# Mutations in a nanobody against a Lacticaseibacillus FeoA-like protein

The binder covers a surface made of two helices, a strand and adjoining loops on a ferrous iron transporter FeoA-like domain-containing protein from Lacticaseibacillus. The surface is largely hydrophobic, with an exposed strand edge and acidic residues along one side. All structures and outcomes here are computed predictions, and real binding may differ.

Target sequence: MSAMQALIDVRESGAYLLMSVGGSGALRRHLAEMGLVVGKKVTVVQPASKLSGMVIFFQGQRLAISDEIASLLVVRPFAMDADTPAIALADLPLRQAGLIRTIKGDPSLRHRLMDMGLTKGTLVKIHQIAPLGDPIELAVRGYKLSIRKQDAAHVLVTEVTSDGDT

Starting nanobody sequence: QVQLVESGGGLVQPGGSLRLSCVASGFTSNVLRWNWFRQAPGKEREFVAGVHVFDGSTYYADSVKGRFTVSRDDAKNTVYLQMNSLKPEDTGVYYCKRDGIFLEGDLWGQGTQVTVSS

Predicted structure:
């Protein structure tokens, strides 16, 4: 169950998680240069009204975001970890993406996974799954990473919406 | 803050040409597009032409298509409006405006007067 909505439609102040960015590829790249990427936290200070644009806290500043851009940003409330639905990375479907929330397991496992680049807040996507379901190949920070299904079961992610071939 | 300065206007006969310039103070990656507007006496400000920064595509009001061309020089933080085949109906004060990801306030320059008459 998702509480996803366009940022322009948010009516309550608070922290939100950016789940997708719309628009053409060129526009999305331009927004990314400004730091508007999937996984970024956006705090709504003042919802949009008939008389004013939406004010957000972003990158340490209060900024009035244009209605046009706010309509392209899909968000969900940034809940505490206990309140946010999470699934194991091992259960994330092929070609779906998730943001790493936490890594469980003993310290040796956690260190090994972190050394591979799997850290809280990292965007991961299921690129391929081997025919027997193991190993799983991830796309992470622009590179490919193979992981055992057993190890992926210890990585908890928040599922995010993909808007096509991003 | 950001200031926009238009220039290049003047008095010209029908069929003539003018090239307008708009220079912005400071560089920023916040810019989405540049637009040109014009305002005739007693009329509302109307859109004329624009360009998207992220892909360079241009767009025009029907009344100026084929006669006006927008271009940019990013090194100079300047946008241009080349106006050809001018008509008396093109008379007015021409303004440029930047639209951004984040709002920069409702800041208009003083504009540049274009007068097309015999």
């Amino acid at each position: 169950m998702s509480a996803m909505q366009a940022l322009i439609d948010v009516r309550e102040s608070g922290a939100y998680l950016l789940m997708s960015v719309g628009g053409s590829g060129a526009l999305r790249r331009h927004l990314a240069e400004m730091g508007l990427v999937v996984g970024k936290k956006v705090t709504v200070v003042q919802p949009a009204s008939k008389l004013s644009g939406m004010v957000i806290f972003f990158q340490g500043q209060r900024l009035a975001i244009s209605d046009e851009i706010a309509s392209l940003l899909v968000v969900r409330p940034f809940a505490m970890d206990a309140d946010t639905p999470a699934i194991a990375l091992a259960d994330l479907p092929l070609r779906q993406a998730g943001l790493i929330r936490t890594i469980k397991g003993d310290p040796s496992l956690r260190h090994r996974l972190m050394d591979m680049g799997l850290t809280k807040g990292t965007l991961v996507k299921i690129h391929q799954i081997a025919p027997l379901g193991d190993p799983i190949e991830l796309a992470v920070r622009g590179y490919k990473l193979s992981i055992r299904k057993q190890d992926a079961a210890h990585v908890l992610v928040t599922e995010v919406t993909s808007d096509g071939d991003t | 803050q950001v200031q926009l300065v238009e220039s290049g206007g003047g008095l010209v006969q029908p069929g003539g040409s003018l090239r307008l310039s708009c220079v912005a103070s400071g560089f920023t990656s916040n810019v989405l597009r540049w637009n040109w507007f014009r305002q005739a006496p007693g009329k509302e400000r109307e859109f004329v032409a624009g360009v998207h920064v992220f892909d360079g595509s241009t767009y025009y009001a029907d009344s100026v298509k084929g006669r006006f061309t927008v271009s940019r020089d990013d090194a100079k933080n300047t946008v241009y409006l080349q106006m050809n085949s001018l008509k008396p109906e093109d008379t007015g004060v021409y303004y440029c405006k930047r639209d951004g990801i984040f709002l920069e306030g409702d800041l208009w320059g003083q504009g540049t007067q274009v007068t097309v008459s015999s």

Residues are numbered sequentially along each chain, not by an antibody scheme. At the start, the nanobody's CDR3 lays Ile101, Phe102 and Leu103 along target residues 63 to 66. In CDR1, Leu32 touches target Ile69, Arg33 pairs with target Glu68, and Ser29 and Val31 make backbone hydrogen bonds to target His30. Phe54 of CDR2 rests against target Ala26, Leu27 and His30. Each mutant alters the nanobody and is compared with the parent sequence, meaning the best design up to that point.

1. Phe102Tyr adds a hydroxyl to the CDR3 ring that lies among target Met34, Phe58, Leu63 and Ile65. The modelled interaction gets much weaker, and the mutant has no reliable placement on the target. A likely reason is that this hydrophobic pocket offers little to a buried polar group.

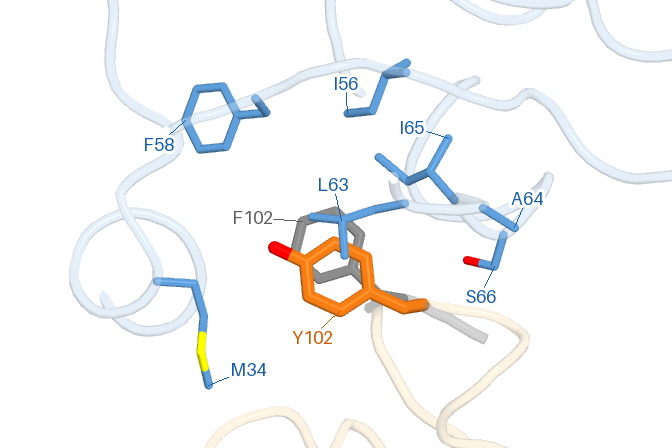
Phe102Tyr near target Met34, Phe58, Leu63 and Ile65, with the old side chain gray, the new one orange and target residues blue. These views use one predicted model apiece and draw its polar contacts as dashes; only those that persist from model to model count as bonds in the text.

2. Trp34Thr replaces a bulky CDR1 residue that has no consistent contact with the target. The modelled interaction gets stronger, and this mutant becomes the parent sequence. Thr34 also stays clear of the target, but Leu32 now reaches target Glu68, Phe102 reaches target Ala64, and Glu104 reaches target Leu63. The bond from Val31 to target His30 is lost. The effect seems indirect, perhaps because a smaller residue lets the loops settle differently.

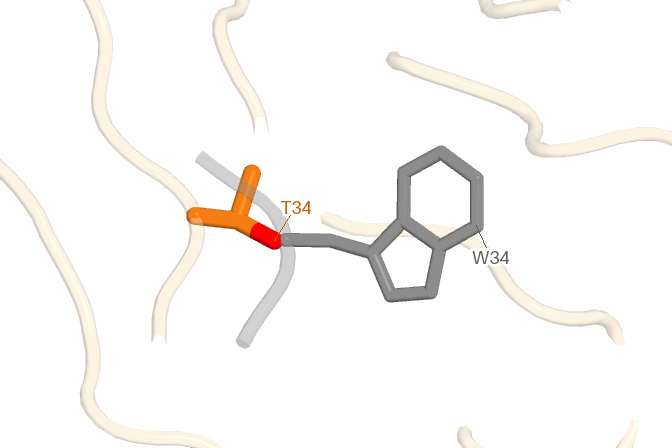
Trp34Thr, with no target residue close enough to be drawn.

3. Leu32Thr puts a shorter, polar side chain where the CDR1 leucine leans against target Glu68 and Ile69. The result is a much weaker modelled interaction, with no dependable binding position. Threonine probably lacks the reach and nonpolar surface to cover target Ile69.

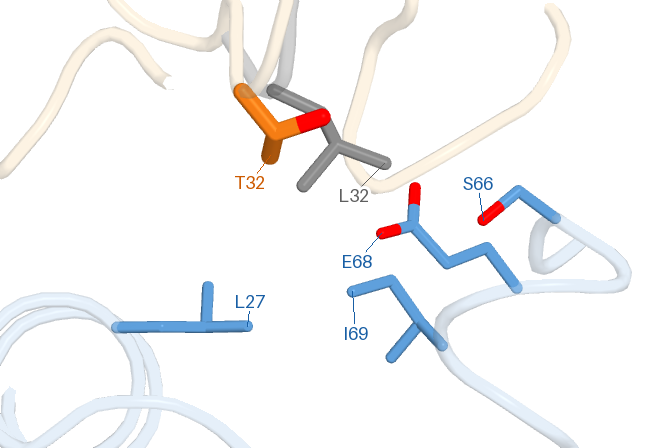
Leu32Thr beside target Leu27, Glu68 and Ile69.

4. Phe102Tyr is tested in the Thr34 background, where the ring touches target Met34, Leu63, Ala64 and Ile65. Again the modelled interaction weakens sharply, and the placement is uncertain. The change at nanobody position 34 does not appear to make the hydroxyl any easier to accommodate.

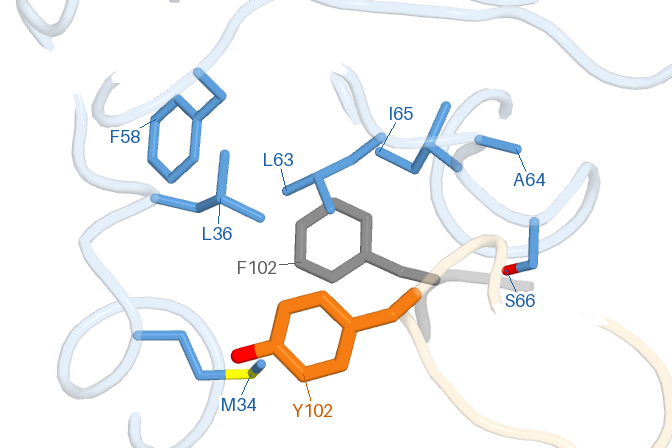
Phe102Tyr laid onto the parent's pose, near target Met34, Leu63, Ala64 and Ile65.

5. Arg33His exchanges the CDR1 arginine, which forms a salt bridge with target Glu68, for a shorter and mostly neutral residue. The modelled interaction becomes far weaker, and no convincing complex emerges. In this background, the nanobody may depend on that charge pair to hold its position.

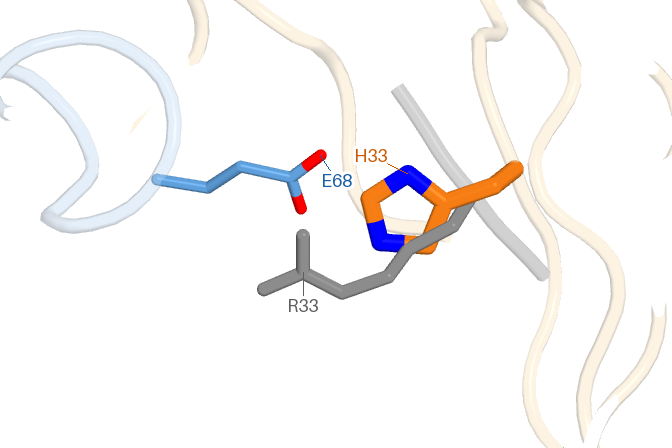
Arg33His laid onto the parent's pose, beside target Glu68.

6. Phe102Met substitutes a flexible chain for the ring that contacts target Met34, Leu63, Ala64 and Ile65. A large weakening of the modelled interaction follows, and the nanobody cannot be placed with confidence. Since methionine is also hydrophobic, the pocket seems to select for shape as well.

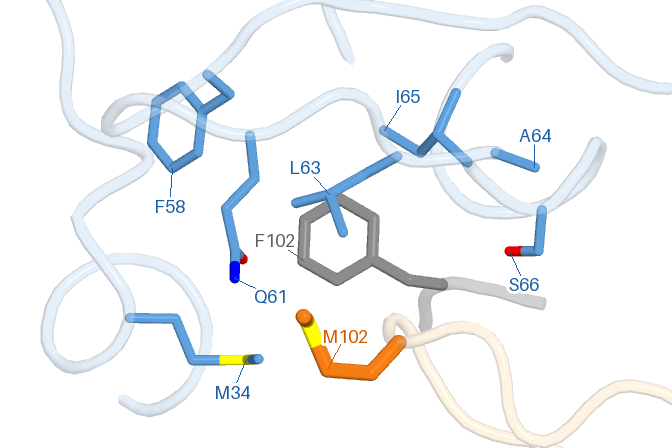
Phe102Met laid onto the parent's pose, near target Met34, Phe58, Leu63 and Ile65.

7. Leu103Asp introduces a negative charge in CDR3, where leucine lies over target Ala64 and Ser66 and bonds backbone to backbone with that alanine. The modelled interaction gets much weaker, leaving no trustworthy pose. Aspartate offers little nonpolar surface and may be repelled by nearby target Asp67 and Glu68.

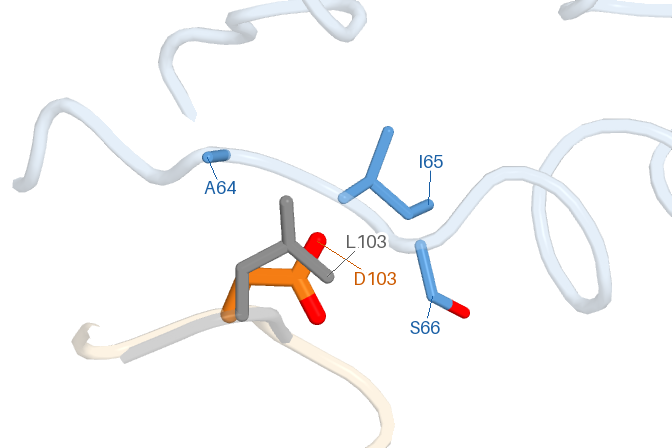
Leu103Asp beside target Ala64, Ile65 and Ser66.

8. His52Asn alters a CDR2 residue that, in the parent sequence, hydrogen bonds to target Glu68. The modelled interaction gets weaker. Asn52 makes no lasting target contact, Phe102 loses target Ala64, and Glu104 loses both its contact with target Leu63 and its bond to the backbone of target Ala64. Asparagine may be too short to reach the glutamate, loosening the fit as far as CDR3.

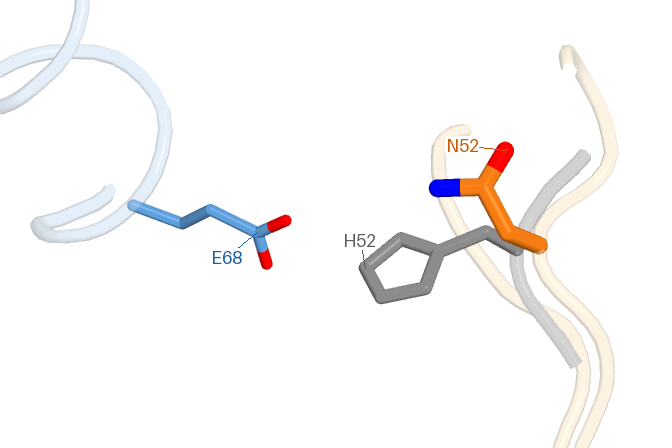
His52Asn beside target Glu68.

9. Leu32Val shortens the side chain that touches target Glu68 and Ile69 while keeping it nonpolar. This mutant's modelled interaction is far weaker, and its position is unresolved. Valine resembles threonine in shape, so lost reach or branching near the backbone may explain both results better than polarity does.

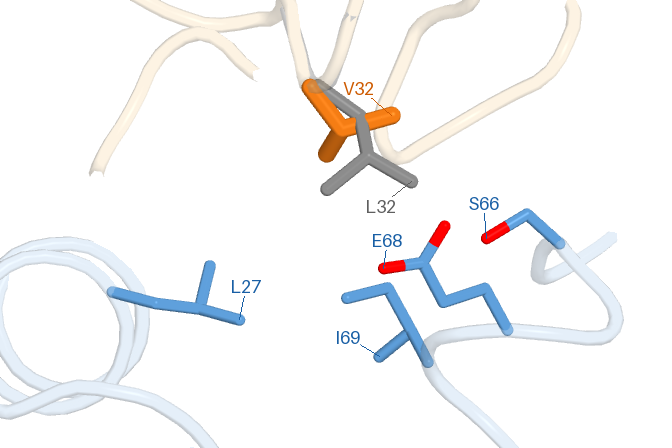
Leu32Val laid onto the parent's pose, near target Leu27, Glu68 and Ile69.

10. Phe102Leu places a smaller aliphatic residue at the ring's site against target Met34, Leu63, Ala64 and Ile65. The modelled interaction weakens greatly, and no binding mode stands out. Like methionine, leucine probably cannot fill the space that the flat ring occupies.

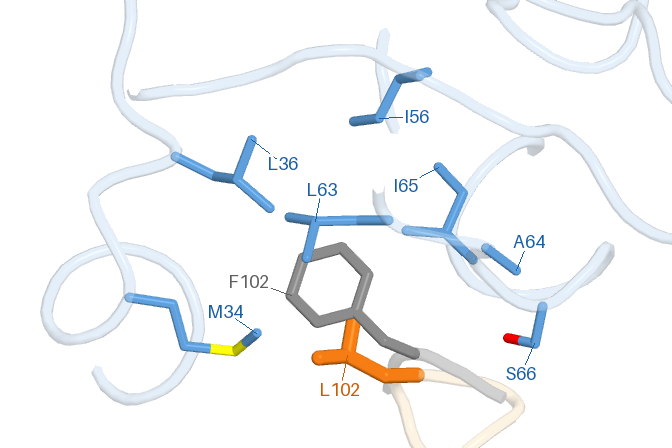
Phe102Leu near target Met34, Leu36, Leu63 and Ile65.

11. Leu32Gly removes the side chain that meets target Glu68 and Ile69. Here the modelled interaction is much weaker, without a credible docked position. Glycine would leave target Ile69 less covered and may also make CDR1 more mobile.

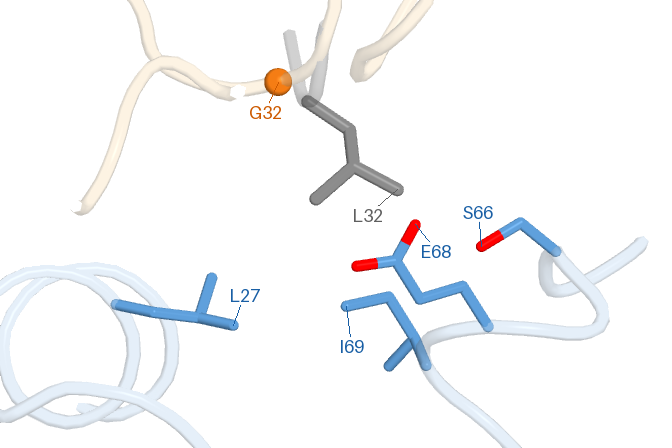
Leu32Gly laid onto the parent's pose, near target Leu27, Glu68 and Ile69.

12. Leu103Tyr brings an aromatic ring to the position that covers target Ala64 and Ser66. The modelled interaction weakens. The backbone bond to target Ala64 survives, but the side chain no longer rests on either residue. Leu32 loses target Glu68, and Glu104 loses target Leu63 and its bond to target Ala64, although Val31 regains target His30. A rigid ring seems to fit poorly along this strand.

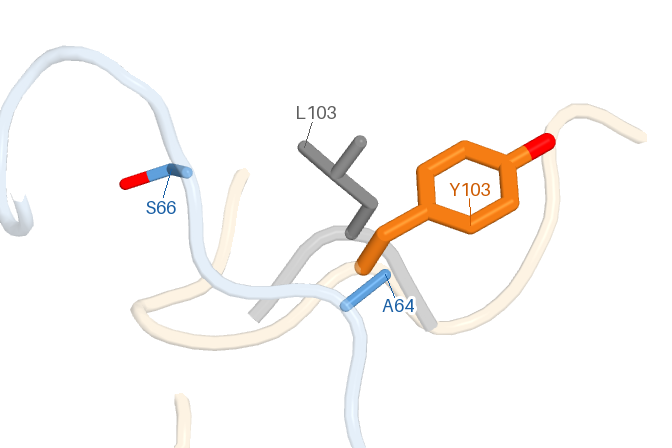
Leu103Tyr beside target Ala64 and Ser66.

13. Ile101Leu moves a methyl branch in a CDR3 residue that touches target Leu31 and Ile69 and makes two hydrogen bonds to target Ser66 through its backbone. The modelled interaction gets far weaker, and the complex is no longer well defined. Isoleucine's branch near the backbone may both fit the groove and favor the extended conformation those bonds need.

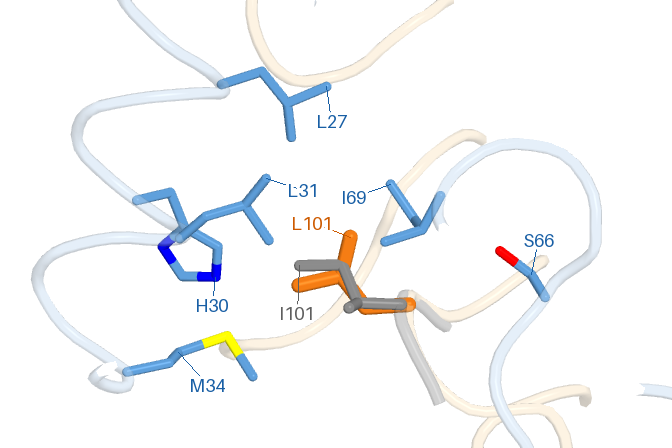
Ile101Leu among target Leu31, Met34, Ser66 and Ile69.

14. Leu32Phe enlarges the CDR1 residue lying against target Glu68 and Ile69. The modelled interaction comes out weaker. Phe32 keeps both contacts and Leu103 gains one with target Ile65, but Glu104 loses its hold on target Leu63 and Ala64. The ring apparently has the reach that the smaller replacements lack, while its bulk may shift CDR3.

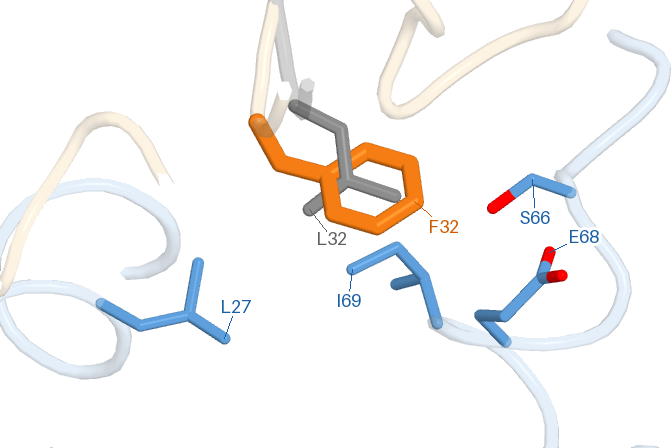
Leu32Phe beside target Leu27, Glu68 and Ile69.

15. Leu103Lys introduces a positive charge where leucine covers target Ala64 and Ser66. The modelled interaction strengthens, and the mutation joins Trp34Thr in the parent sequence. Lys103 keeps both contacts and the backbone bond to target Ala64. Asn30 now touches target Met34 and Val31 bonds to target His30, while Leu32 loses target Glu68. Lysine's hydrocarbon stem probably stands in for leucine, and its charge may suit nearby target Asp67, although no salt bridge appears.

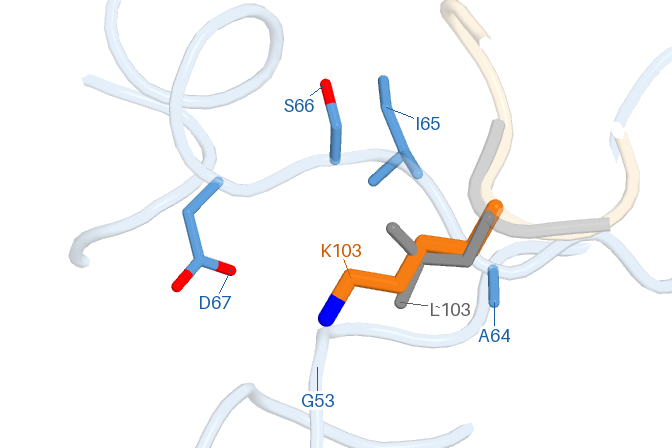
Leu103Lys near target Ala64, Ser66 and Asp67.

16. Phe102Tyr is tested alongside Thr34 and Lys103, with the parent's ring against target Met34, Leu63, Ala64 and Ile65. The modelled interaction is much weaker. The nanobody moves to a different pose, in which Tyr102 touches target Leu109, Arg148 and Asp151 and hydrogen bonds to the aspartate and to the arginine's backbone. The hydroxyl finds partners only away from the original pocket, consistent with a poor fit there.

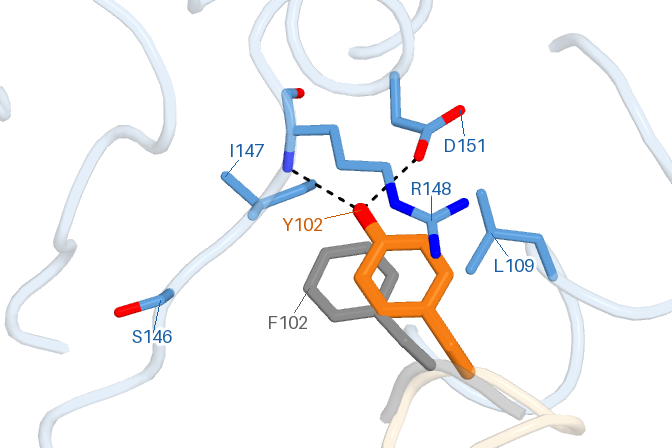
Phe102Tyr with the parent binder laid onto the mutant's pose, near target Leu109, Arg148 and Asp151.

17. Arg33His is tested with Lys103 present, again replacing the salt bridge partner of target Glu68. This time the modelled interaction gets stronger, and the mutant becomes the parent sequence. His33 hydrogen bonds to target Glu68, which also gains a bond from His52 and a contact with Leu32. Asn30 loses target Met34, and Val31 loses target His30. Only Leu103Lys separates this mutant from mutant 5, so lysine may supply the positive charge that arginine's removal takes away. The contacts alone do not explain the reversal.

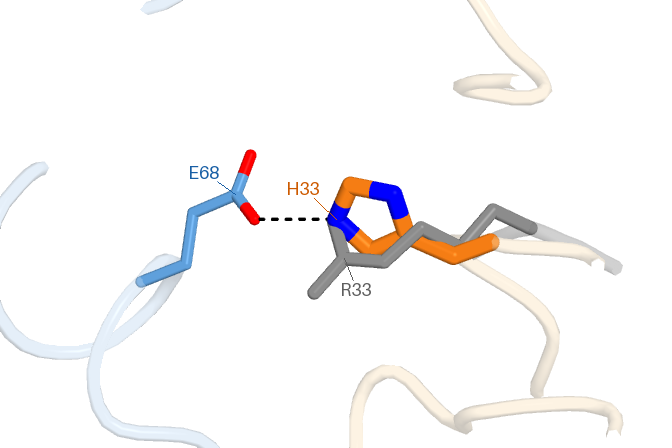
Arg33His beside target Glu68.

18. Phe102Leu is tested in the His33 background, where the ring contacts target Met34, Leu63 and Ile65. The modelled interaction becomes much weaker, with no secure placement. The mutations gathered elsewhere do not seem to compensate for an underfilled pocket.

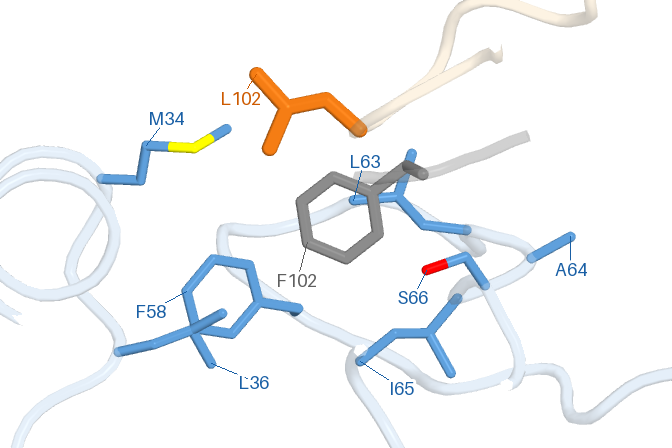
Phe102Leu laid onto the parent's pose, near target Met34, Leu63 and Ile65.

The best design overall is Arg33His/Trp34Thr/Leu103Lys. Its modelled interaction is far stronger than that of the starting nanobody, and its interface is predicted with confidence.

Final nanobody sequence: QVQLVESGGGLVQPGGSLRLSCVASGFTSNVLHTNWFRQAPGKEREFVAGVHVFDGSTYYADSVKGRFTVSRDDAKNTVYLQMNSLKPEDTGVYYCKRDGIFKEGDLWGQGTQVTVSS

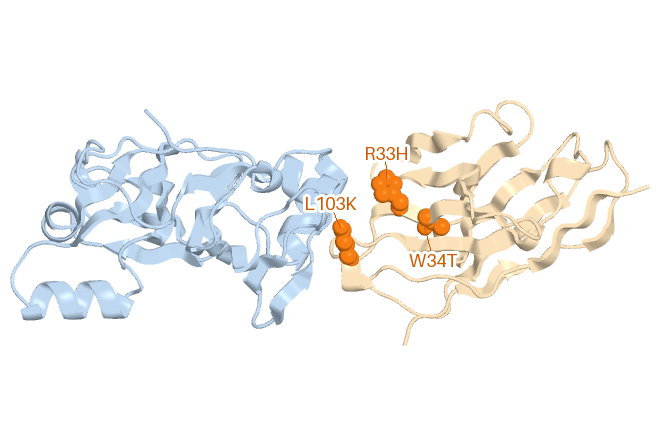
The whole final complex, with the target pale blue, the binder pale orange and the side chains that differ from the start as orange spheres.

The predictions favor a CDR3 that pairs its backbone with target Ala64 and Ser66 and fits the adjacent hydrophobic surface closely. This means isoleucine at nanobody position 101, against target Leu31, Met34 and Ile69, and phenylalanine at 102, against target Met34, Leu63 and Ile65. Position 103 does best with a long, flexible, positive side chain, and Glu104 extends the contact along target Leu63 and Ala64.

Around target Glu68 and Ile69, the predictions favor a medium-sized hydrophobic leucine at nanobody position 32 and a hydrogen-bonding histidine at 52. Histidine is preferred at 33 when Lys103 is present, whereas arginine does better with Leu103. Threonine outperforms tryptophan at 34, away from the contact surface. Ser29 and Phe54 hold the target helix around His30 in both the starting and final designs, but neither is varied.

The changes predicted to weaken binding, and so to be avoided, are a smaller or bulkier residue at nanobody position 32, asparagine at 52, leucine at 101, a hydroxylated or non-aromatic residue at 102, and an acidic or aromatic residue at 103.